The binder covers a surface of short strands and loops on the bacterial biotin carboxyl carrier protein subunit of acetyl-CoA carboxylase. This face presents a cluster of acidic side chains, an exposed tryptophan and a protruding turn.

Target sequence: MGNLVSPLAGNVWKINVSVGDVVEMDDEVIILEALKMETPIYASDAGTVVKIAVKEGESVSEDQVLVVIE

Starting antibody Fv: VH: QVQLQQSRAELARPGASVKMSCKASGYDFTNAEIQWVKQRPGQALEWIGYIYFYDGATKNNQKFKDKATLTADKSSSTAYMQLSSLTSDDSAVYYCARKEVGSEYWGQGTTLTVSS VL: DIVLTQSPAILSVTPGDSVSLSCRASQSVNTSLHWYQQRSHESPRLLITYANILASGIPSRFSGNGSGTDFTLNINSVETEDFGMYFCQQTKKGPGTFGGGTKLEIK

Predicted structure:
Amino acid sequence: MGNLVSPLAGNVWKINVSVGDVVEMDDEVIILEALKMETPIYASDAGTVVKIAVKEGESVSEDQVLVVIE
Amino acid sequence: QVQLQQSRAELARPGASVKMSCKASGYDFTNAEIQWVKQRPGQALEWIGYIYFYDGATKNNQKFKDKATLTADKSSSTAYMQLSSLTSDDSAVYYCARKEVGSEYWGQGTTLTVSS
Amino acid sequence: DIVLTQSPAILSVTPGDSVSLSCRASQSVNTSLHWYQQRSHESPRLLITYANILASGIPSRFSGNGSGTDFTLNINSVETEDFGMYFCQQTKKGPGTFGGGTKLEIK
């Protein structure tokens, strides 16, 4: 259980999960764009996506909550 | 223009090791990761792993964890892959590649031939 | 590992034909499915990323669709430079895996 947070400032390019999805450790969840580069954000633990706290196109800051996984 | 220039073809004997290179030039490499891919003739591509130029962090396909060692030299913008304990199954073309949003850049490939 | 099964293995066509290539995943990859072209003696070239996003510099006659387990690459009005191998790749779950390919060849 926990929050999946952004490791850096960037823009949300793709959200590749939906609320209710079951994920495993290291599954691709969100892809950020930072300095033209893709930055995939992977699940840190297994669980179910209960909330997506951001939208595609949104700018995010370091440590901002992206997804809540229980 | 981003370019990935790979080292020349290698011929090796079983049991040896080889180290091949992938030199990146062009735009900003600050958060670049270089991926390595194997292709045997007539077979599917296999992902070996990736390495970040900046800090040398790696993630490897577990299938290759005892076979392939990835390193990088940030000052020369060059990534390296060492293959150890070579067998004929290691004969393949090896590619390096770099992902950007909406694009990918591939090296020309390095052919490795392992023969007794 | 997620297995990607591509069909058909070989597709023989005349320039001007339109074709669809299939990629099926052994479990859901959501939209983390990418398509590559590899011409003879060349490196792979990204065509489609995340199921349906056309890569930079790729002609619009290429398109992709699908999600979950079933994905399609479409080529409208095949041109002579389109002959070669086509591979799908999933990046949803490590290790990222590739399909076995479809050979598009001239009839």
């Amino acid at each position: 259980m926990g929050n999946l947070v952004s490791p850096l400032a960037g823009n949300v390019w793709k959200i590749n999960v939906s609320v209710g999805d079951v994920v495993e450790m290291d599954d691709e969840v969100i892809i950020l764009e930072a300095l033209k580069m893709e930055t995939p954000i992977y699940a840190s633990d297994a669980g179910t996506v209960v909330k997506i706290a951001v939208k595609e196109g949104e700018s995010v800051s370091e440590d901002q909550v992206l997804v809540v996984i229980e | 223009q981003v370019q990935l220039q790979q080292s020349r073809a290698e011929l090796a004997r079983p049991g040896a090791s080889v180290k091949m290179s992938c030199k990146a030039s062009g735009y900003d490499f600050t958060n670049a990761e270089i991926q390595w891919v194997k292709q045997r003739p007539g077979q599917a591509l296999e992902w070996i792993g990736y390495i970040y130029f900046y800090d040398g962090a790696t993630k490897n396909n577990q299938k290759f964890k005892d076979k392939a060692t990835l390193t990088a030299d940030k000052s020369s913008s060059t990534a390296y892959m060492q293959l150890s304990s070579l067998t004929s199954d290691d004969s393949a073309v090896y590619y390096c590649a770099r992902k950007e949003v909406g694009s990918e850049y591939w090296g020309q490939g390095t052919t490795l031939t392992v023969s007794s | 590992d997620i297995v990607l099964t591509q069909s058909p293995a070989i597709l023989s066509v005349t320039p001007g034909d339109s074709v669809s290539l299939s990629c099926r995943a052994s479990q859901s990859v959501n939209t983390s499915l990418h398509w590559y072209q590899q011409r003879s003696h060349e490196s792979p070239r990204l065509l489609i990323t995340y199921a349906n996003i056309l890569a930079s510099g790729i002609p619009s006659r290429f398109s992709g669709n699908g999600s979950g387990t079933d994905f399609t690459l479409n080529i409208n009005s095949v041109e002579t430079e389109d002959f070669g191998m086509y591979f799908c790749q999933q990046t949803k779950k490590g290790p990222g895996t590739f399909g076995g390919g479809t050979k598009l060849e001239i009839k």

Numbering is sequential along each chain. Binder residues carry the prefix VH or VL, and unprefixed residues belong to the target. All structures and changes in binding here are computed, not measured.

With VL V29S and VL Y50N, the first variant is far less likely to bind than the start, by the model. VL V29 only grazes N16, whereas VL Y50 lies against W13, K14, E28 and I31 and hydrogen-bonds to E28. Losing that broad ring is the likelier cause, though the variant has no reliable pose to inspect.

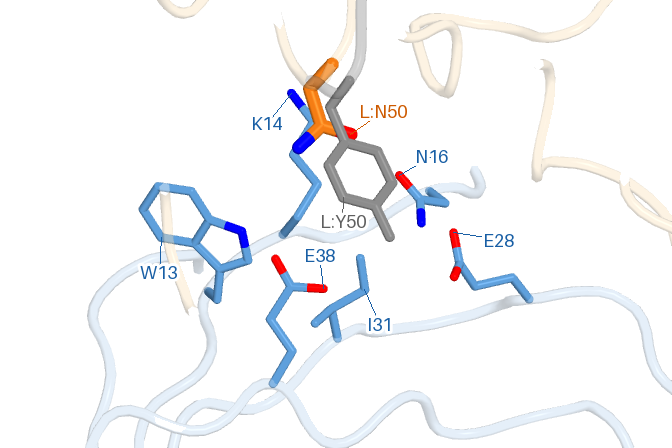
VL Y50N near W13, K14 and E28, with the old side chain gray, the new one orange and target residues blue. Dashes in these pictures mark polar contacts in a single prediction; only those that persist from model to model count as bonds in the text.

Combining VH K99W, VH E100D and VH V101Y is predicted to be very harmful. In CDR-H3, VH V101 originally nestles among W13, E33 and E38, its backbone hydrogen-bonded to that of K36. Two large rings may crowd this loop, but their placement is uncertain.

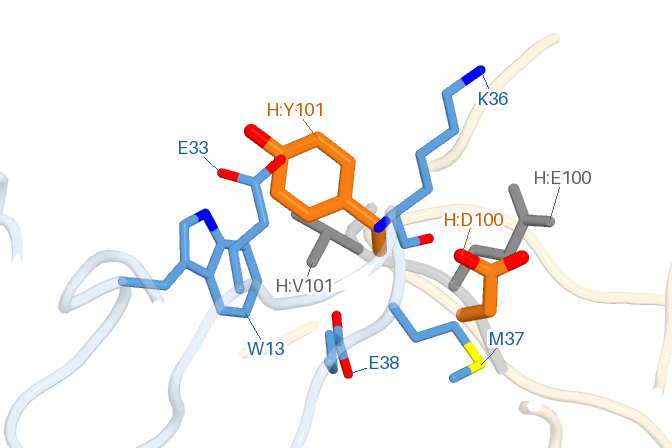
VH V101Y and VH E100D beside W13, K36 and M37.

The modelled interaction gets much weaker with VH E100D, VL T49R and VL T91I. The original residues only brush the target: VH E100 at K36 through E38, framework residue VL T49 at W13, and VL T91 at E28. No dependable pose emerges, and these light contacts do not explain the loss.

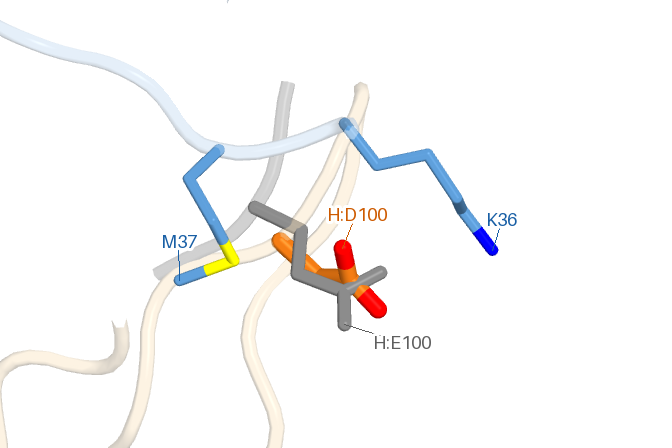
VH E100D near K36 and M37, with the variant laid onto the earlier design's pose.

VH Y27P, VH K99L and VH V101E make binding far less likely, by the model, and leave the pose unresolved. VH Y27 has no stable contact to lose, and VH K99 only marginal ones. Glutamate at VH 101 would bring negative charge beside E33 and E38, so repulsion may contribute. The start remains the running best.

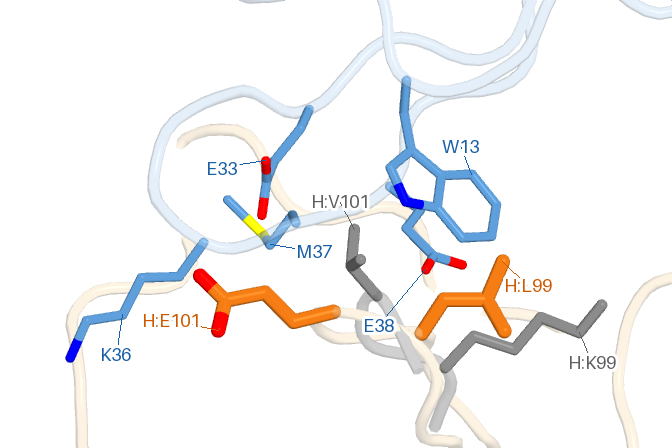
VH V101E and VH K99L near W13, E33 and E38.

VH N31F with VL K93R is predicted to be helpful. In CDR-H1, the asparagine only skims L35 and M37, while phenylalanine rests against L8. In CDR-L3, arginine keeps the lysine's salt bridges to E24 and D27 and adds packing against E24. Either may help by covering more surface, and both are carried forward.

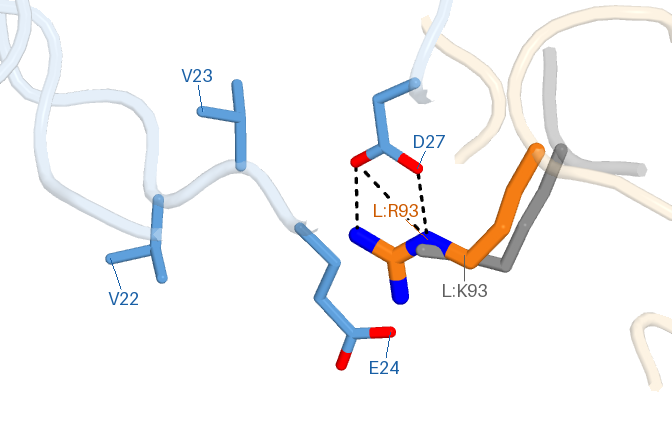
VL K93R beside E24 and D27.

VH F31L, VH Y52R and VL S32L weaken the modelled interaction. VH L31 reaches A34 and L35 as well as L8, and VH 52 still hardly meets P40. VL L32 trades the serine's hydrogen bonds to N16 and E28 for packing, and neighbouring bonds to D21 and N16 disappear. Leaving these polar groups without partners may outweigh the added nonpolar contact.

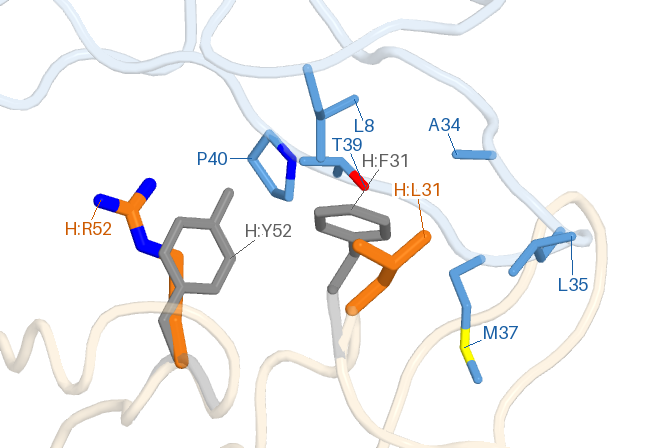
VH F31L and VH Y52R near L8, L35 and P40.

A variant carrying VH F31H, VL S32Y and VL K92N is much less likely to bind, by the model. It cannot be placed reliably. VL K92 bonds to E28 through its backbone, which asparagine could also do, so suspicion falls more on the bulky tyrosine beside N16 and E28, or on the more polar ring facing L8.

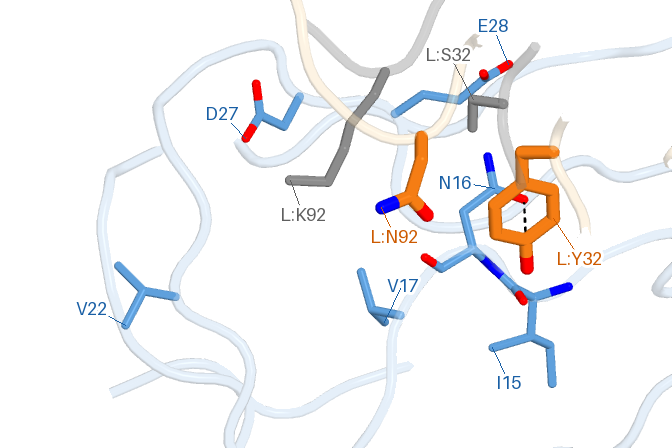
VL S32Y and VL K92N near N16, D27 and E28.

VH K99E, VH V101M and VL K92A are together predicted to be strongly harmful, and give no trustworthy pose. In the running best, VH K99 leans on E38, which a glutamate might repel. Methionine may also be too long for the valine's niche by W13.

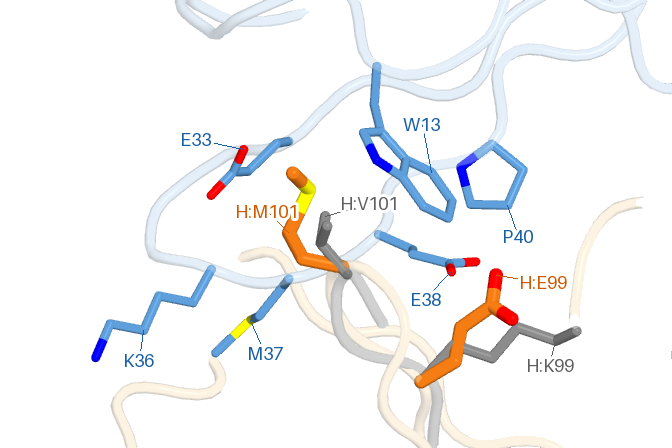
VH V101M and VH K99E near W13, E33 and E38, with the variant overlaid on the earlier design's pose.

The modelled interaction gets stronger with VH Y52L, VL N30W and VL K92R. In CDR-L1, tryptophan gives up the asparagine's hydrogen bonds to N16 and D21 and spreads over N16, V17, V23 and D27. VL R92 retains the backbone bond to E28, adding a salt bridge to D27 and a hydrogen bond to the V22 backbone. VH 52 loses its faint touch on P40. Broader packing and charge pairing seem to outweigh the lost hydrogen bonds, including those of VL S32. All three substitutions enter the running best.

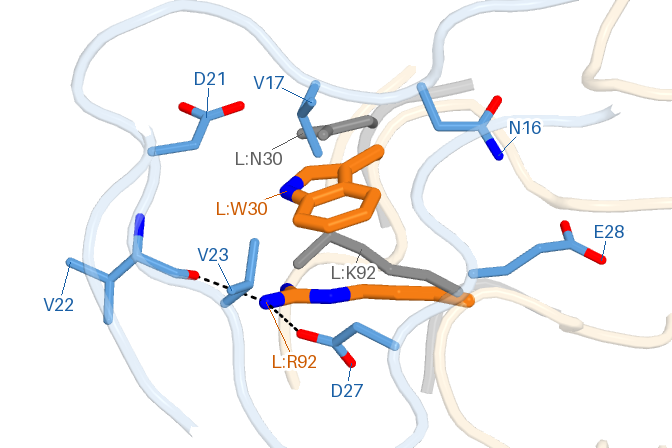
VL N30W and VL K92R near N16, V22, V23 and D27.

VL Y50L, VL T91Y and VL G94Q leave the design far less likely to bind, by the model. The leucine keeps W13 and K14 but loses I31, and neither VL 50 nor VL 91 now hydrogen-bonds to E28. VL Q94 gains contacts with D26 and Y42, apparently too little to offset stripping two partners from E28.

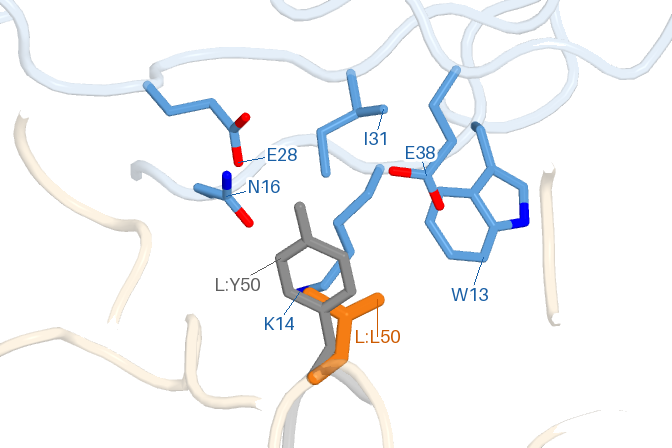
VL Y50L near W13, K14, E28 and I31.

For VH G102R, VL Y50K and VL T91H, the prediction is substantial harm. VH R102 only grazes W13, and VL H91 preserves a hydrogen bond to E28. VL K50 forms a salt bridge with E28 but loses K14 and I31, suggesting that charge cannot replace the ring's packing, although the substitution is not isolated.

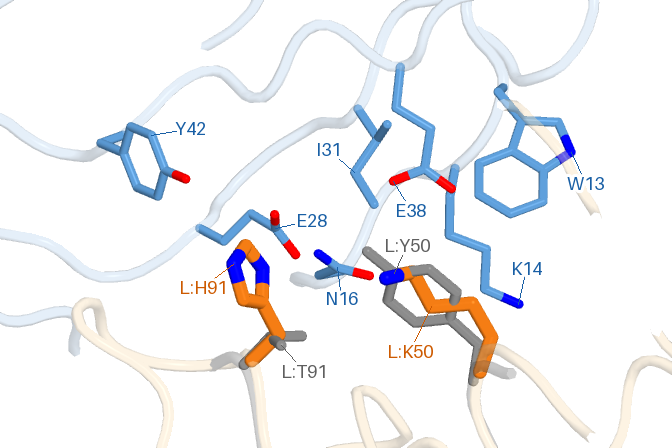
VL Y50K and VL T91H around W13, K14 and E28.

By the model, VH F31Y, VH A57K and VL P95T make binding more likely. The tyrosine extends from L8 to A34 and L35, and its backbone bonds to T39. VH K57, in CDR-H2, forms a salt bridge with D26 where alanine had no lasting contact. VL 95 stays off the target, so the other two are the likelier contributors. All three are kept.

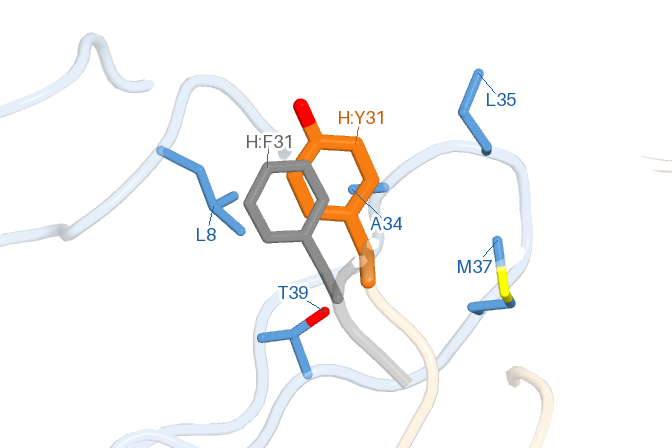
VH F31Y beside L8, A34, L35 and T39.

VH Y27E, VH E33L and VH D55N are predicted to be helpful, and join the running best. VH L33 still sits against P40 but drops the glutamate's hydrogen bond to Y42, while VH E27 and VH N55 make no steady contact. The contacts do not explain the gain, though leucine may better suit the nonpolar proline on an acidic face.

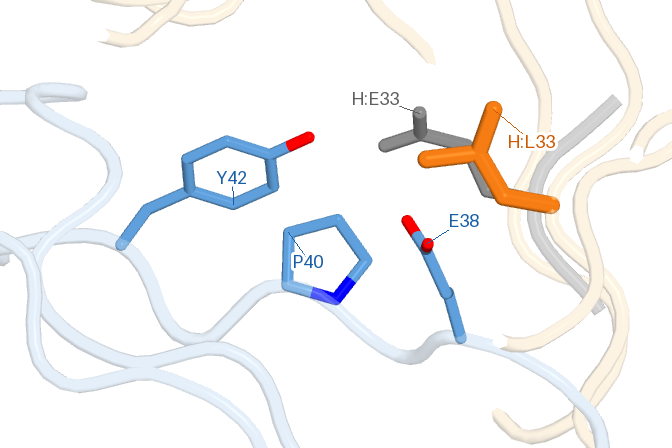
VH E33L near E38, P40 and Y42.

With VH G102Q and VL G94P, the modelled interaction gets weaker. The glutamine gains packing against W13. Proline touches D26 but loses the glycine's backbone hydrogen bond to it, plausibly because proline has no amide hydrogen. Elsewhere, VH contacts with P7 and T39 also fall away.

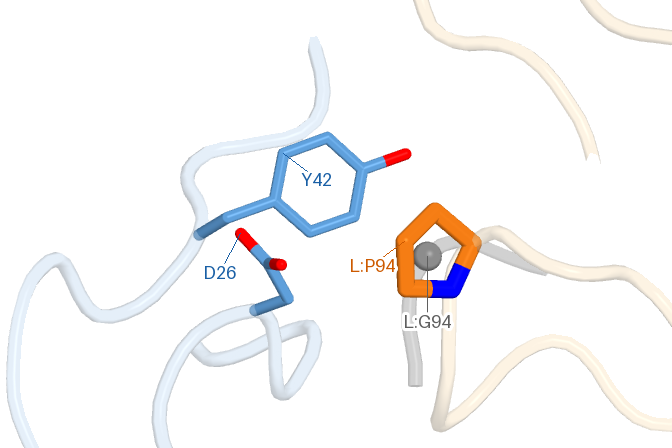
VL G94P beside D26 and Y42.

The pair VH F29Q and VL I53W is predicted to be harmless but no real help, so the running best stands. VH 29 skims M37 either way. VL W53 contacts W13 alone, whereas isoleucine also meets K14, so the extra bulk seems to buy nothing.

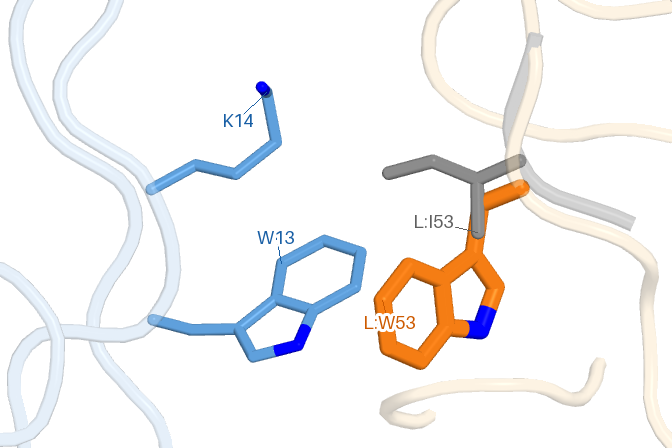
VL I53W near W13 and K14.

VH V101I, VL W30N and VL T95I make the design less likely to bind, by the model. VH I101 keeps the valine's contacts and adds E38, though VH E100 loses K36. VL 95 remains out of contact. VL N30 recovers its hydrogen bonds but surrenders the tryptophan's broad packing, the likeliest cost.

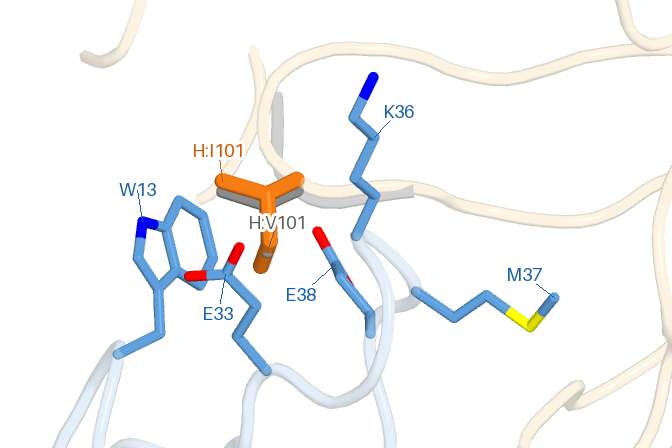
VH V101I among W13, E33 and E38.

The overall best is the thirteenth variant, which is far more likely to bind than the start, by the model. It carries VH Y27E, VH N31Y, VH E33L, VH Y52L, VH D55N, VH A57K, VL N30W, VL K92R and VL K93R.

Final design: VH: QVQLQQSRAELARPGASVKMSCKASGEDFTYALIQWVKQRPGQALEWIGYILFYNGKTKNNQKFKDKATLTADKSSSTAYMQLSSLTSDDSAVYYCARKEVGSEYWGQGTTLTVSS VL: DIVLTQSPAILSVTPGDSVSLSCRASQSVWTSLHWYQQRSHESPRLLITYANILASGIPSRFSGNGSGTDFTLNINSVETEDFGMYFCQQTRRGTGTFGGGTKLEIK

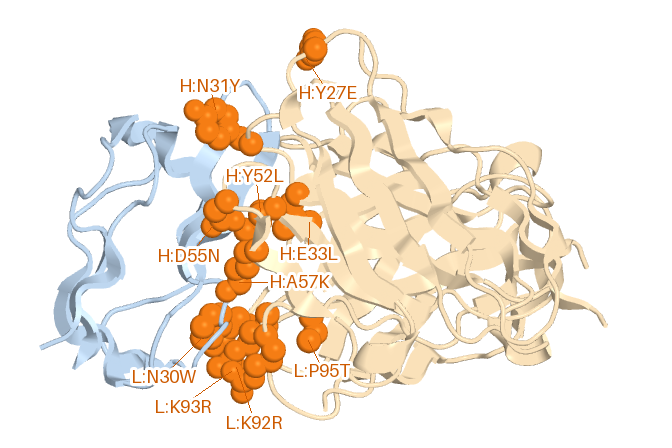
The whole final complex, with the target pale blue, the binder pale orange and side chains that differ from the start as orange spheres.

Because substitutions always come in groups here, lessons about single positions are inferences. The predictions favor positive side chains along the acidic loop: lysines at VH 57 and VH 59 for D26, and arginines at VL 92 and VL 93 for D27 and E24. They also favor aromatic cover, with tyrosine at VH 31 over L8 and L35, tryptophan at VL 30 over V17 and V23, and tyrosine at VL 50 spanning W13, K14 and I31 while bonding to E28.

Where the chains approach closely, the predictions favor compact residues: valine at VH 101, serine at VL 32 and threonine at VL 91 beside E28, and glycine at VL 94. They argue against removing the VL 50 ring, crowding E28 with bulky or nonpolar groups, and placing acidic or large aromatic side chains at VH 99 and VH 101, where CDR-H3 pairs its backbone with the target's.